# An antibody Fv against a bacterial cold-shock domain

The binder covered one face of a bacterial cold-shock domain (CSD) protein: a small β-sheet with exposed aromatic side chains, bordered by lysine-bearing loops and a short helix.

Target: MAQGTVKWFNGAKGFGFITPEGGGADLFVHSSALGGDLQRLEDGQSVRFTVTQGAKGLQATEVSTC

Starting Fv: VH: QVQLQESGPGLVKPSETLSLTCTVSGGSISLGNYTWGWIRQPPGKGLEWIGSILNSEGTNYNPSLKSRVTISVDTSKNQFSLKMNSMTAADTAVYYCAREDLILVSQPRKTVSFYFDYWGQGTLVTVSS VL: QSALTQPPSVSGAPGQRVAISCTGSSAIIGRGSAFHWYQQLPRTAPKLLIYGSTNRASGVPDRFSGSQSGTSASLVITGLQPEDEADYFCQSYVQRSDVDVFGTGTKVTVL

A model of the two together, with the target as the first chain:
Amino acid sequence: MAQGTVKWFNGAKGFGFITPEGGGADLFVHSSALGGDLQRLEDGQSVRFTVTQGAKGLQATEVSTC
Amino acid sequence: QVQLQESGPGLVKPSETLSLTCTVSGGSISLGNYTWGWIRQPPGKGLEWIGSILNSEGTNYNPSLKSRVTISVDTSKNQFSLKMNSMTAADTAVYYCAREDLILVSQPRKTVSFYFDYWGQGTLVTVSS
Amino acid sequence: QSALTQPPSVSGAPGQRVAISCTGSSAIIGRGSAFHWYQQLPRTAPKLLIYGSTNRASGVPDRFSGSQSGTSASLVITGLQPEDEADYFCQSYVQRSDVDVFGTGTKVTVL
Repeated sequence: MAQGTVKWFNGAKGFGFITPEGGGADLFVHSSALGGDLQRLEDGQSVRFTVTQGAKGLQATEVSTC
Repeated sequence: QVQLQESGPGLVKPSETLSLTCTVSGGSISLGNYTWGWIRQPPGKGLEWIGSILNSEGTNYNPSLKSRVTISVDTSKNQFSLKMNSMTAADTAVYYCAREDLILVSQPRKTVSFYFDYWGQGTLVTVSS
Repeated sequence: QSALTQPPSVSGAPGQRVAISCTGSSAIIGRGSAFHWYQQLPRTAPKLLIYGSTNRASGVPDRFSGSQSGTSASLVITGLQPEDEADYFCQSYVQRSDVDVFGTGTKVTVL
């Protein structure tokens, strides 16, 4: 269970990147990995997530708002 | 095996609206894993991307066509559709639907791209008076 | 003034090597863009050949290969066969403007 800030999210194409709290490389997120009823993210939004090894590499999953 | 099939009229009169539907089988639009696109090709010419749809609130259009194009989805029928207003002879083309997938193409430089991995067979639309 | 320009045609004899360039406008195509390639056999739909500049799609023979340099890409066919006679299109996603762009297309003729 990690936290970070949405760097940017492209709602039309369903992807974005999260800057992890505490540093490290930006983390890919796909809209299909958003938790609950969350359909998109907004730039600068605080989020919680799980870091998962997916088919497209390391990414954020089960993403929810703080 | 995802399959896509275009359907709609082959003949449209000038100034009228084209309406095409793409039926998807072997996969689900509602999962939101892919975007779904429309591409056209005038006879003997190149390919032009028209637009893509993720869901009812996530659409993306070619800026040169955006003013007269609407793409929509019907998840209950596993279909997505194209409407194009004010058709002219220049819009005569084969229209394809296709599935659009994402790739991360370099290590954490965050390069993202999209490509079309499955295509329908295409349907010719002729605009003629 | 296409963002992705290809030669209109290239030709080769069976067994030869042909290369198809896809030249990106640096004003439009960002560095680090990826390029994708499609084969369109006569009177058929396009079929994915190469994605992510270098990855062959499932079932594509290894005589097809892709590469990129900066904002340009190349598709190479070695051991050219008669069934390779088709139109070939490159394509890229322009992230800054959020659009898909196809190249101008290249007809490959097998002599």

Residues are numbered sequentially along each chain, not by an antibody scheme. All structures and binding changes described here were predicted by computation, and none was observed experimentally.

## Trial 1: heavy-chain Phe114Trp

Heavy-chain Phe114, in CDR-H3, lay against target Lys13 and Phe15. With Phe114Trp, predicted affinity fell sharply from that of the starting design, which remained the current lead. The variant could not be placed reliably on the target, perhaps because the larger indole did not fit the space.

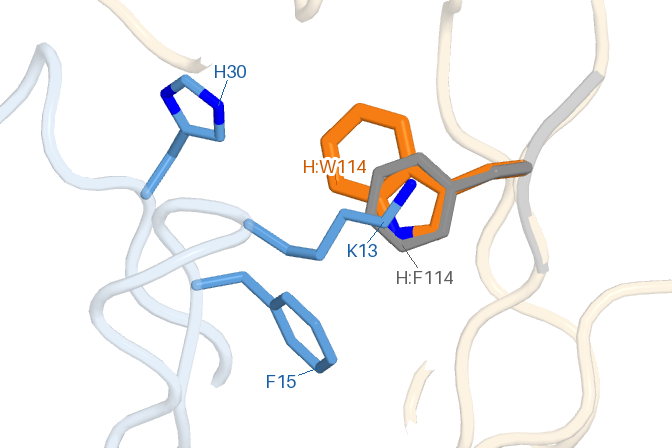
Heavy-chain Phe114Trp overlaid on the earlier pose near target Lys13, Phe15 and His30, with the old side chain gray, the new orange and target residues blue. Throughout, dashed lines are the polar contacts of just the one model drawn; a bond that most other predictions lack is treated as absent in the text.

## Trial 2: heavy-chain Gly32Arg + Leu102Val

Gly32, in CDR-H1, grazed target His30, Ser31 and Ser32. Leu102, in CDR-H3, rested on target Phe15 and Phe28 and made a backbone hydrogen bond to Lys56. Against the current lead, the variant was predicted to bind far more weakly. No trustworthy pose emerged. Valine may have been too short to reach both rings, though the arginine could also have been responsible.

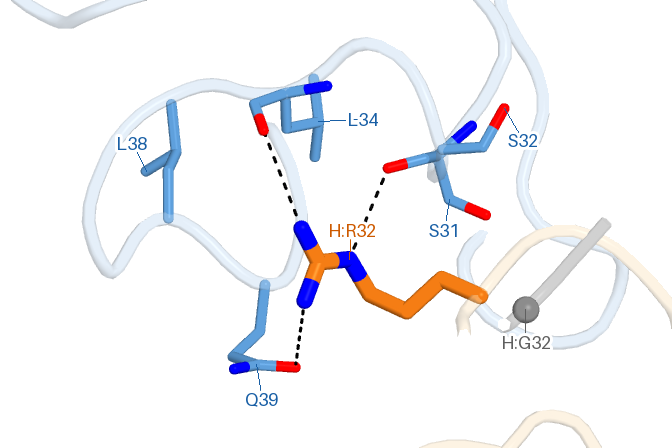
Heavy-chain Gly32Arg near target Ser31, Ser32, Leu38 and Gln39.

## Trial 3: heavy-chain Leu31Glu + light-chain Gln95Met

Heavy-chain Leu31 brushed target Ser32, and light-chain Gln95, in CDR-L3, brushed target Trp8. The computed verdict was essentially unchanged binding, and neither mutation was kept. Glu31 found no lasting partner, while Met95 settled against target Trp8 and Phe15, and heavy-chain Asn33 met target His30. Methionine generally suits aromatic surfaces, but the added contacts brought no net benefit.

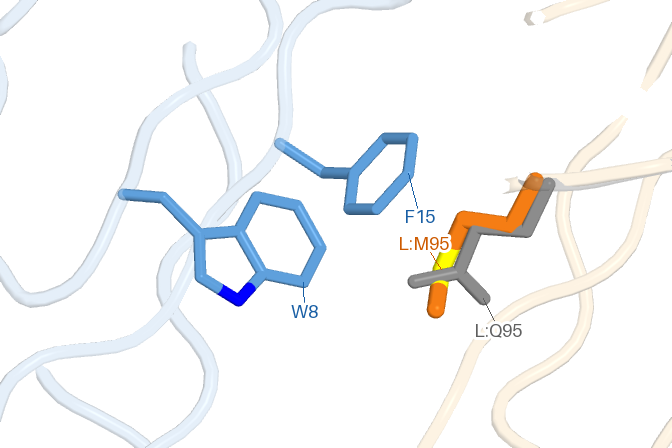
Light-chain Gln95Met beside target Trp8 and Phe15.

## Trial 4: heavy-chain Lys110Glu + light-chain Arg31Gly

Heavy-chain Lys110, in CDR-H3, lay against target Phe17 and Asp26 and hydrogen-bonded to the Asp26 backbone. Light-chain Arg31, in CDR-L1, had no persistent target contact. For this variant, predicted affinity rose, and it became the current lead.

Glu110 kept the Phe17 contact, formed a salt bridge with target Lys7 and hydrogen-bonded to Trp8, at the price of sitting near the like charge of Asp26. Gly31 stayed out of contact, and light-chain Gln95 now reached target Phe15. The charge pairing is the most plausible explanation, although the two mutations were not separated.

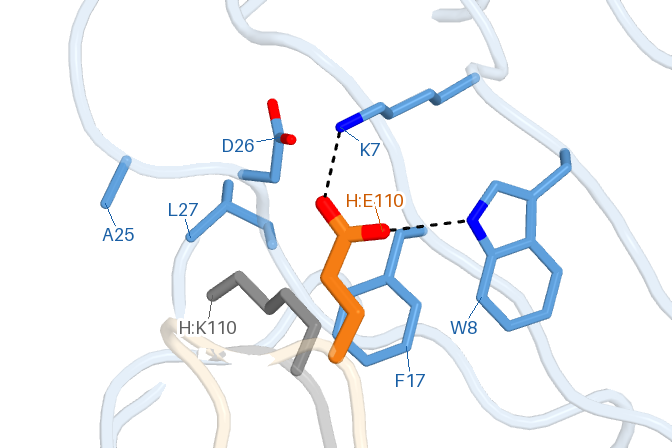
Heavy-chain Lys110Glu among target Lys7, Trp8, Phe17 and Asp26.

## Trial 5: heavy-chain Leu104Trp + light-chain Tyr93Met

Heavy-chain Leu104, in CDR-H3, leaned on target Phe28 and Lys56. Light-chain Tyr93, in CDR-L3, only skimmed target Asn10, Lys13 and Phe15. With both replaced, the modelled complex was much less stable.

Trp104 actually spread further, adding target Phe17, Gly57 and Gln59 and a hydrogen bond to the Leu58 backbone. However, Met93 lost touch with the target, and both heavy-chain Leu102 and light-chain Gln95 came off Phe15. The broader footprint may have come at the expense of packing on that ring.

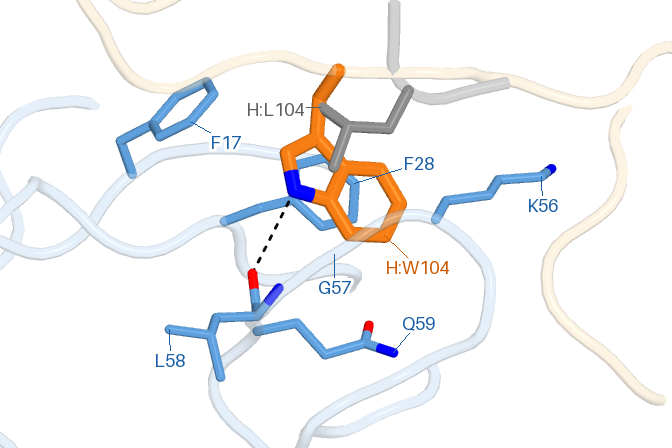
Heavy-chain Leu104Trp with target Phe17, Phe28 and Lys56 through Gln59.

## Trial 6: heavy-chain Glu110Val + light-chain Asp98Met

Heavy-chain Glu110 engaged target Lys7, Trp8 and Phe17, while light-chain Asp98, in CDR-L3, hydrogen-bonded to target Asn10. My read of the prediction was a large loss in affinity. The binding pose was no longer well defined. Two carboxylates had become hydrophobic side chains, presumably leaving their polar partners unsatisfied.

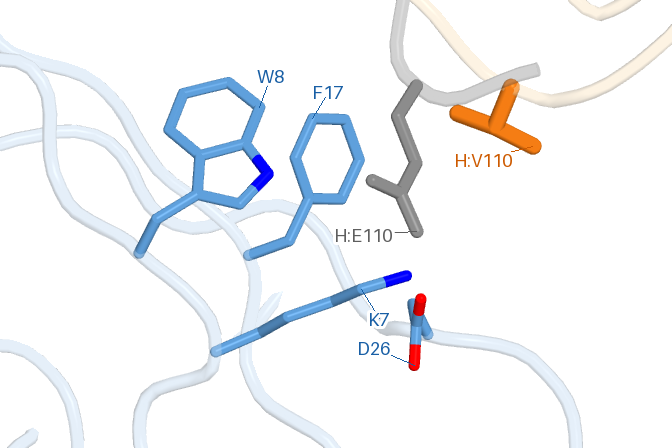
Heavy-chain Glu110Val near target Lys7, Trp8, Phe17 and Asp26.

## Trial 7: heavy-chain Glu110Gln + light-chain Gln95Thr

Heavy-chain Glu110 held the salt bridge to target Lys7, and light-chain Gln95 lay on target Phe15. With these mutations, predicted affinity fell. Gln110 retained only the Phe17 contact, and Thr95 made no stable one. Heavy-chain Arg109 now sat near target Lys7, a repulsive pairing, and heavy-chain Leu102 left Phe15. Both the missing charge and the thinner packing probably mattered.

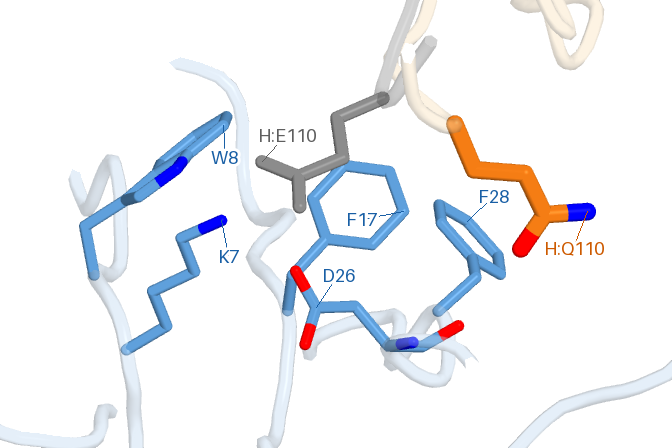
Heavy-chain Glu110Gln with target Lys7, Trp8, Phe17 and Asp26.

## Trial 8: heavy-chain Thr59Val + Glu110Lys

Thr59, in CDR-H2, grazed target Ala12, while Glu110 bonded to target Lys7 and Trp8. Compared with the current lead, the variant was expected to bind more weakly. Val59 grazed Ala12 just as threonine had, but Lys110 touched only Phe17. With little apparently changing at position 59, this strengthened the inference that position 110 benefited from a negative charge.

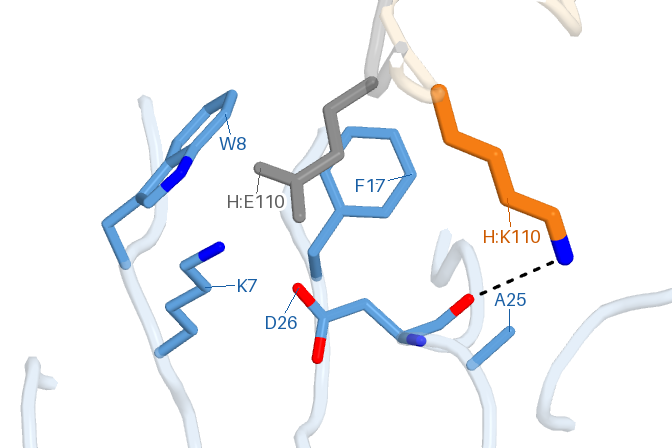
Heavy-chain Glu110Lys near target Lys7, Trp8, Phe17 and Asp26.

## Trial 9: heavy-chain Asn33Lys

Asn33, in CDR-H1, made glancing contact with target His30 and Ser32. The verdict on Asn33Lys was improved predicted binding, and the variant became the current lead. Lysine touched the same residues just as lightly, so the contacts did not explain the gain.

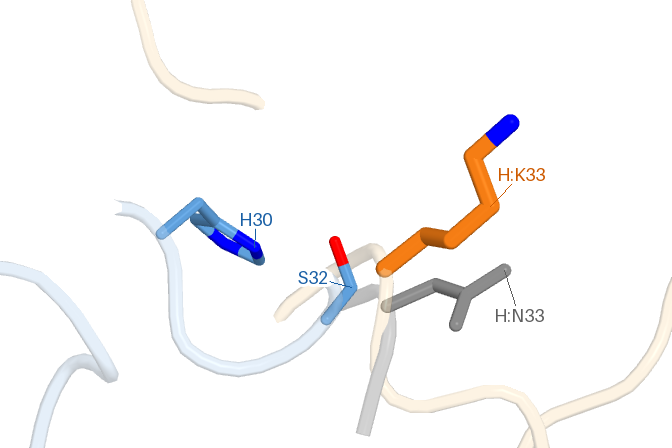
Heavy-chain Asn33Lys beside target His30 and Ser32.

## Trial 10: light-chain Gln95Val + Asp98Asn

Gln95 rested on target Phe15, and Asp98 hydrogen-bonded to target Asn10. For this variant, computed affinity dropped steeply. Asn98 preserved the hydrogen bond, but Val95 lost its hold on the target, and heavy-chain Leu104 lost a contact with target Phe17. Like threonine, valine may have been too short at position 95. Removing a negative charge near target Lys13 could also have contributed.

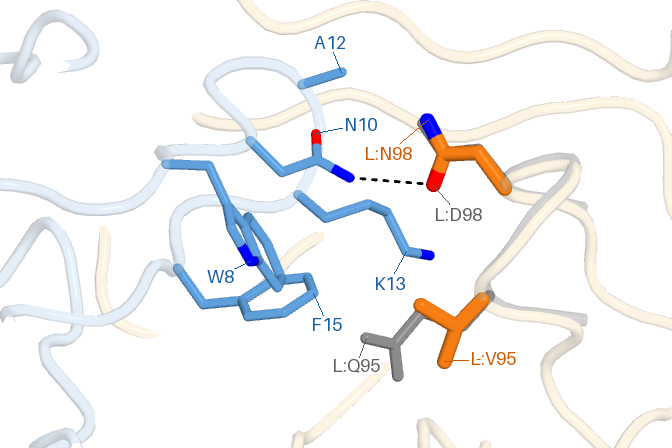
Light-chain Gln95Val + Asp98Asn near target Trp8, Asn10, Lys13 and Phe15.

## Trial 11: heavy-chain Asn60Thr

Asn60, in CDR-H2, only just reached target Lys13. Once the binder acquired Asn60Thr, the modelled complex was more stable, and this became the current lead. Thr60 packed against Lys13, its methyl group probably suiting the hydrocarbon stem of the lysine.

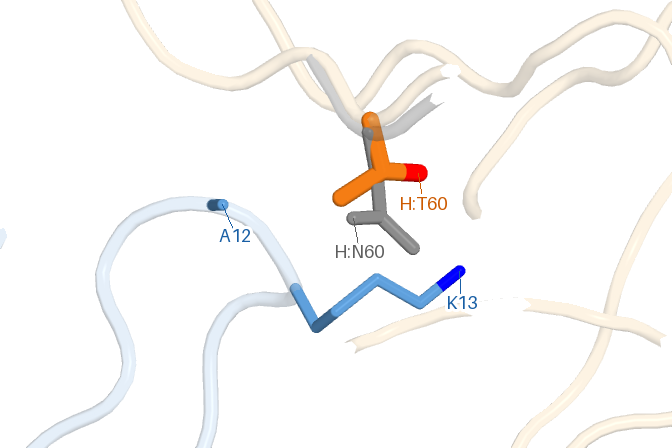
Heavy-chain Asn60Thr beside target Ala12 and Lys13.

## Trial 12: heavy-chain Leu31Val + Gly32Leu

Leu31 brushed target Ser32, and Gly32 skimmed target His30, Ser31 and Ser32. Here the prediction pointed to a gain in affinity, and both mutations entered the current lead. Val31 made no consistent contact, whereas Leu32 lay against target Ser31 and Gln39 and hydrogen-bonded to Ser31 through its backbone. A side chain at position 32 likely filled vacant space beside the helix, though a contribution from Val31 could not be excluded.

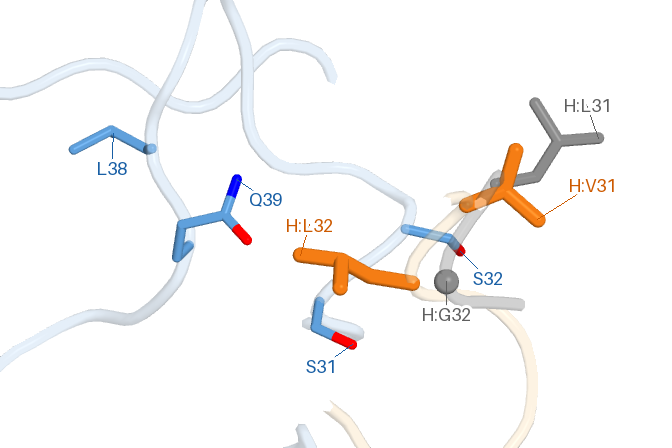
Heavy-chain Leu31Val + Gly32Leu near target Ser31, Ser32, Leu38 and Gln39.

## Trial 13: heavy-chain Leu32Lys

Leu32 contacted target Ser31 and Gln39. With Leu32Lys, predicted affinity stayed about where it was, and leucine was retained. Lysine preserved those interactions and added a hydrogen bond to the target Leu38 backbone. Either aliphatic chain apparently sufficed. This tolerance of a long, basic residue also cast suspicion on Leu102Val in trial 2, without clearing the arginine.

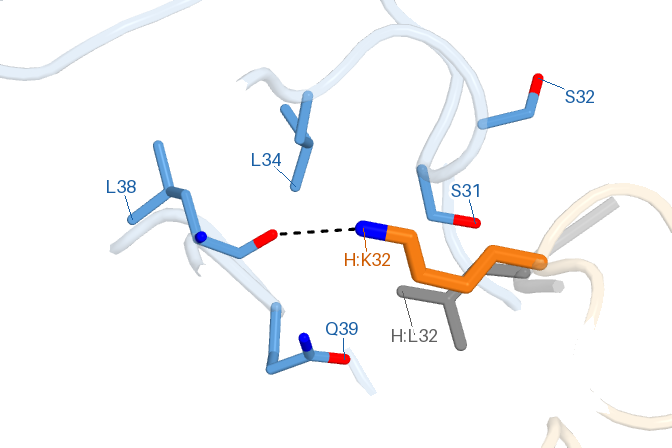
Heavy-chain Leu32Lys with target Ser31, Leu38 and Gln39.

## Trial 14: light-chain Tyr93Trp

In the current lead, Tyr93 lay against target Lys13. The Tyr93Trp variant was predicted to bind far more weakly. Trp93 touched both Lys13 and Phe15, and Lys13 gained a contact with heavy-chain Thr35 and a salt bridge with light-chain Asp100. Yet heavy-chain Thr60 left Lys13, and heavy-chain Gln107 lost target Gly57 and its hydrogen bond to the Asp26 backbone. The larger ring may have shifted how the whole Fv sat.

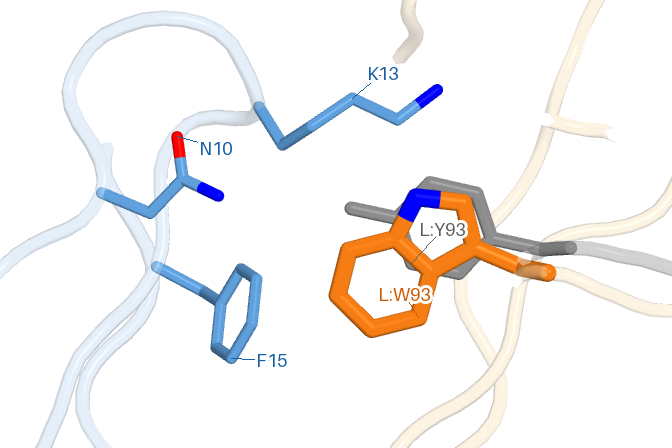
Light-chain Tyr93Trp near target Asn10, Lys13 and Phe15.

## Trial 15: heavy-chain Thr35Ala

Thr35, in CDR-H1, lightly touched target Ala12 and Lys13. The computed verdict on Thr35Ala was no real change in binding, so threonine stayed. Alanine still grazed Lys13, suggesting that threonine's hydroxyl and methyl groups contributed little.

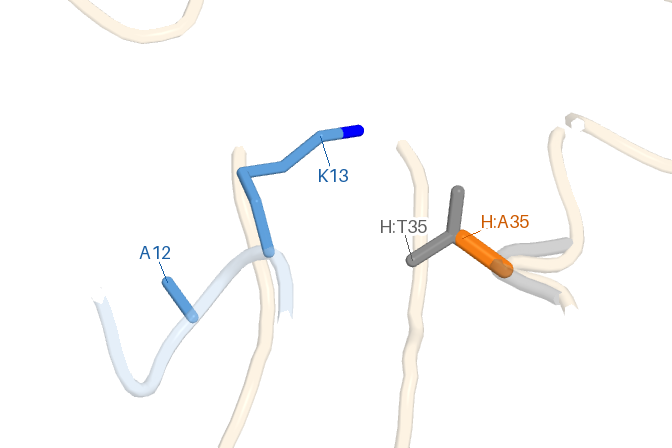
Heavy-chain Thr35Ala beside target Ala12 and Lys13.

## Trial 16: heavy-chain Thr59Asp + light-chain Tyr93Asn

Heavy-chain Thr59 skimmed target Ala12, and light-chain Tyr93 packed against target Lys13. For this variant, predicted affinity fell far below that of the current lead.

Asp59 remained peripheral, while Asn93 had no stable partner. Much as in trial 14, heavy-chain Thr35 and light-chain Asp100 engaged Lys13, and heavy-chain Gln107 released target Asp26 and Gly57. Light-chain Gln95 also left target Phe15. Tyrosine probably helped set the binding geometry in a way that methionine, tryptophan and asparagine could not, although only tryptophan was tested alone.

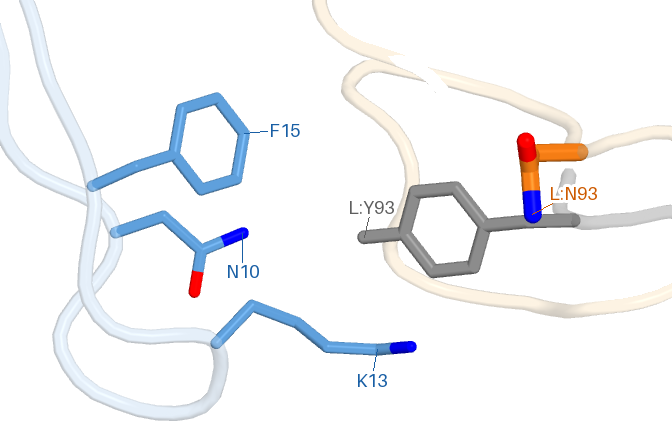
Light-chain Tyr93Asn near target Asn10, Lys13 and Phe15.

## The final design

The best design overall was the one from trial 12, carrying heavy-chain Leu31Val + Gly32Leu + Asn33Lys + Asn60Thr + Lys110Glu and light-chain Arg31Gly. It was predicted to bind far better than the starting Fv, with a confidently modelled interface.

Final Fv: VH: QVQLQESGPGLVKPSETLSLTCTVSGGSISVLKYTWGWIRQPPGKGLEWIGSILNSEGTTYNPSLKSRVTISVDTSKNQFSLKMNSMTAADTAVYYCAREDLILVSQPRETVSFYFDYWGQGTLVTVSS VL: QSALTQPPSVSGAPGQRVAISCTGSSAIIGGGSAFHWYQQLPRTAPKLLIYGSTNRASGVPDRFSGSQSGTSASLVITGLQPEDEADYFCQSYVQRSDVDVFGTGTKVTVL

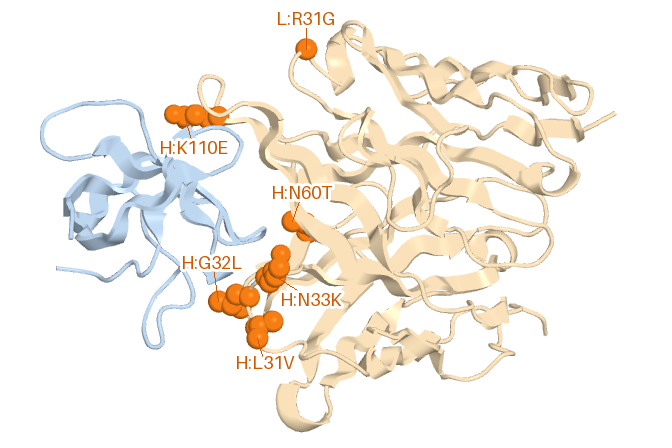
The final complex, with the target pale blue, the binder pale orange and side chains that differ from the start as orange spheres.

## What this target wants from a binder

The predictions favored close-fitting hydrophobic cover for target Phe15 and Phe28, supplied by heavy-chain Leu102, Leu104, Val112 and Phe114, with light-chain Gln95 or methionine long enough to reach Phe15. Around that core they favored acidic partners for the target's lysines: heavy-chain Glu110 for Lys7 and heavy-chain Glu100 for Lys13, the latter never varied. Target Lys13 also appeared to prefer packing from heavy-chain Thr60 and light-chain Tyr93, while light-chain Asp98 provided a hydrogen bond to target Asn10.

Beside the target's helix, the models favored leucine or lysine at heavy-chain 32 and lysine at heavy-chain 33. They disfavored tryptophan at heavy-chain 114 and light-chain 93. On the less direct evidence of paired mutations, they also argued against losing the negative charge at heavy-chain 110 or light-chain 98, shortening heavy-chain 102 or light-chain 95, and enlarging heavy-chain 104. Extra contacts at one residue were a poor guide to predicted affinity when others were lost across the interface.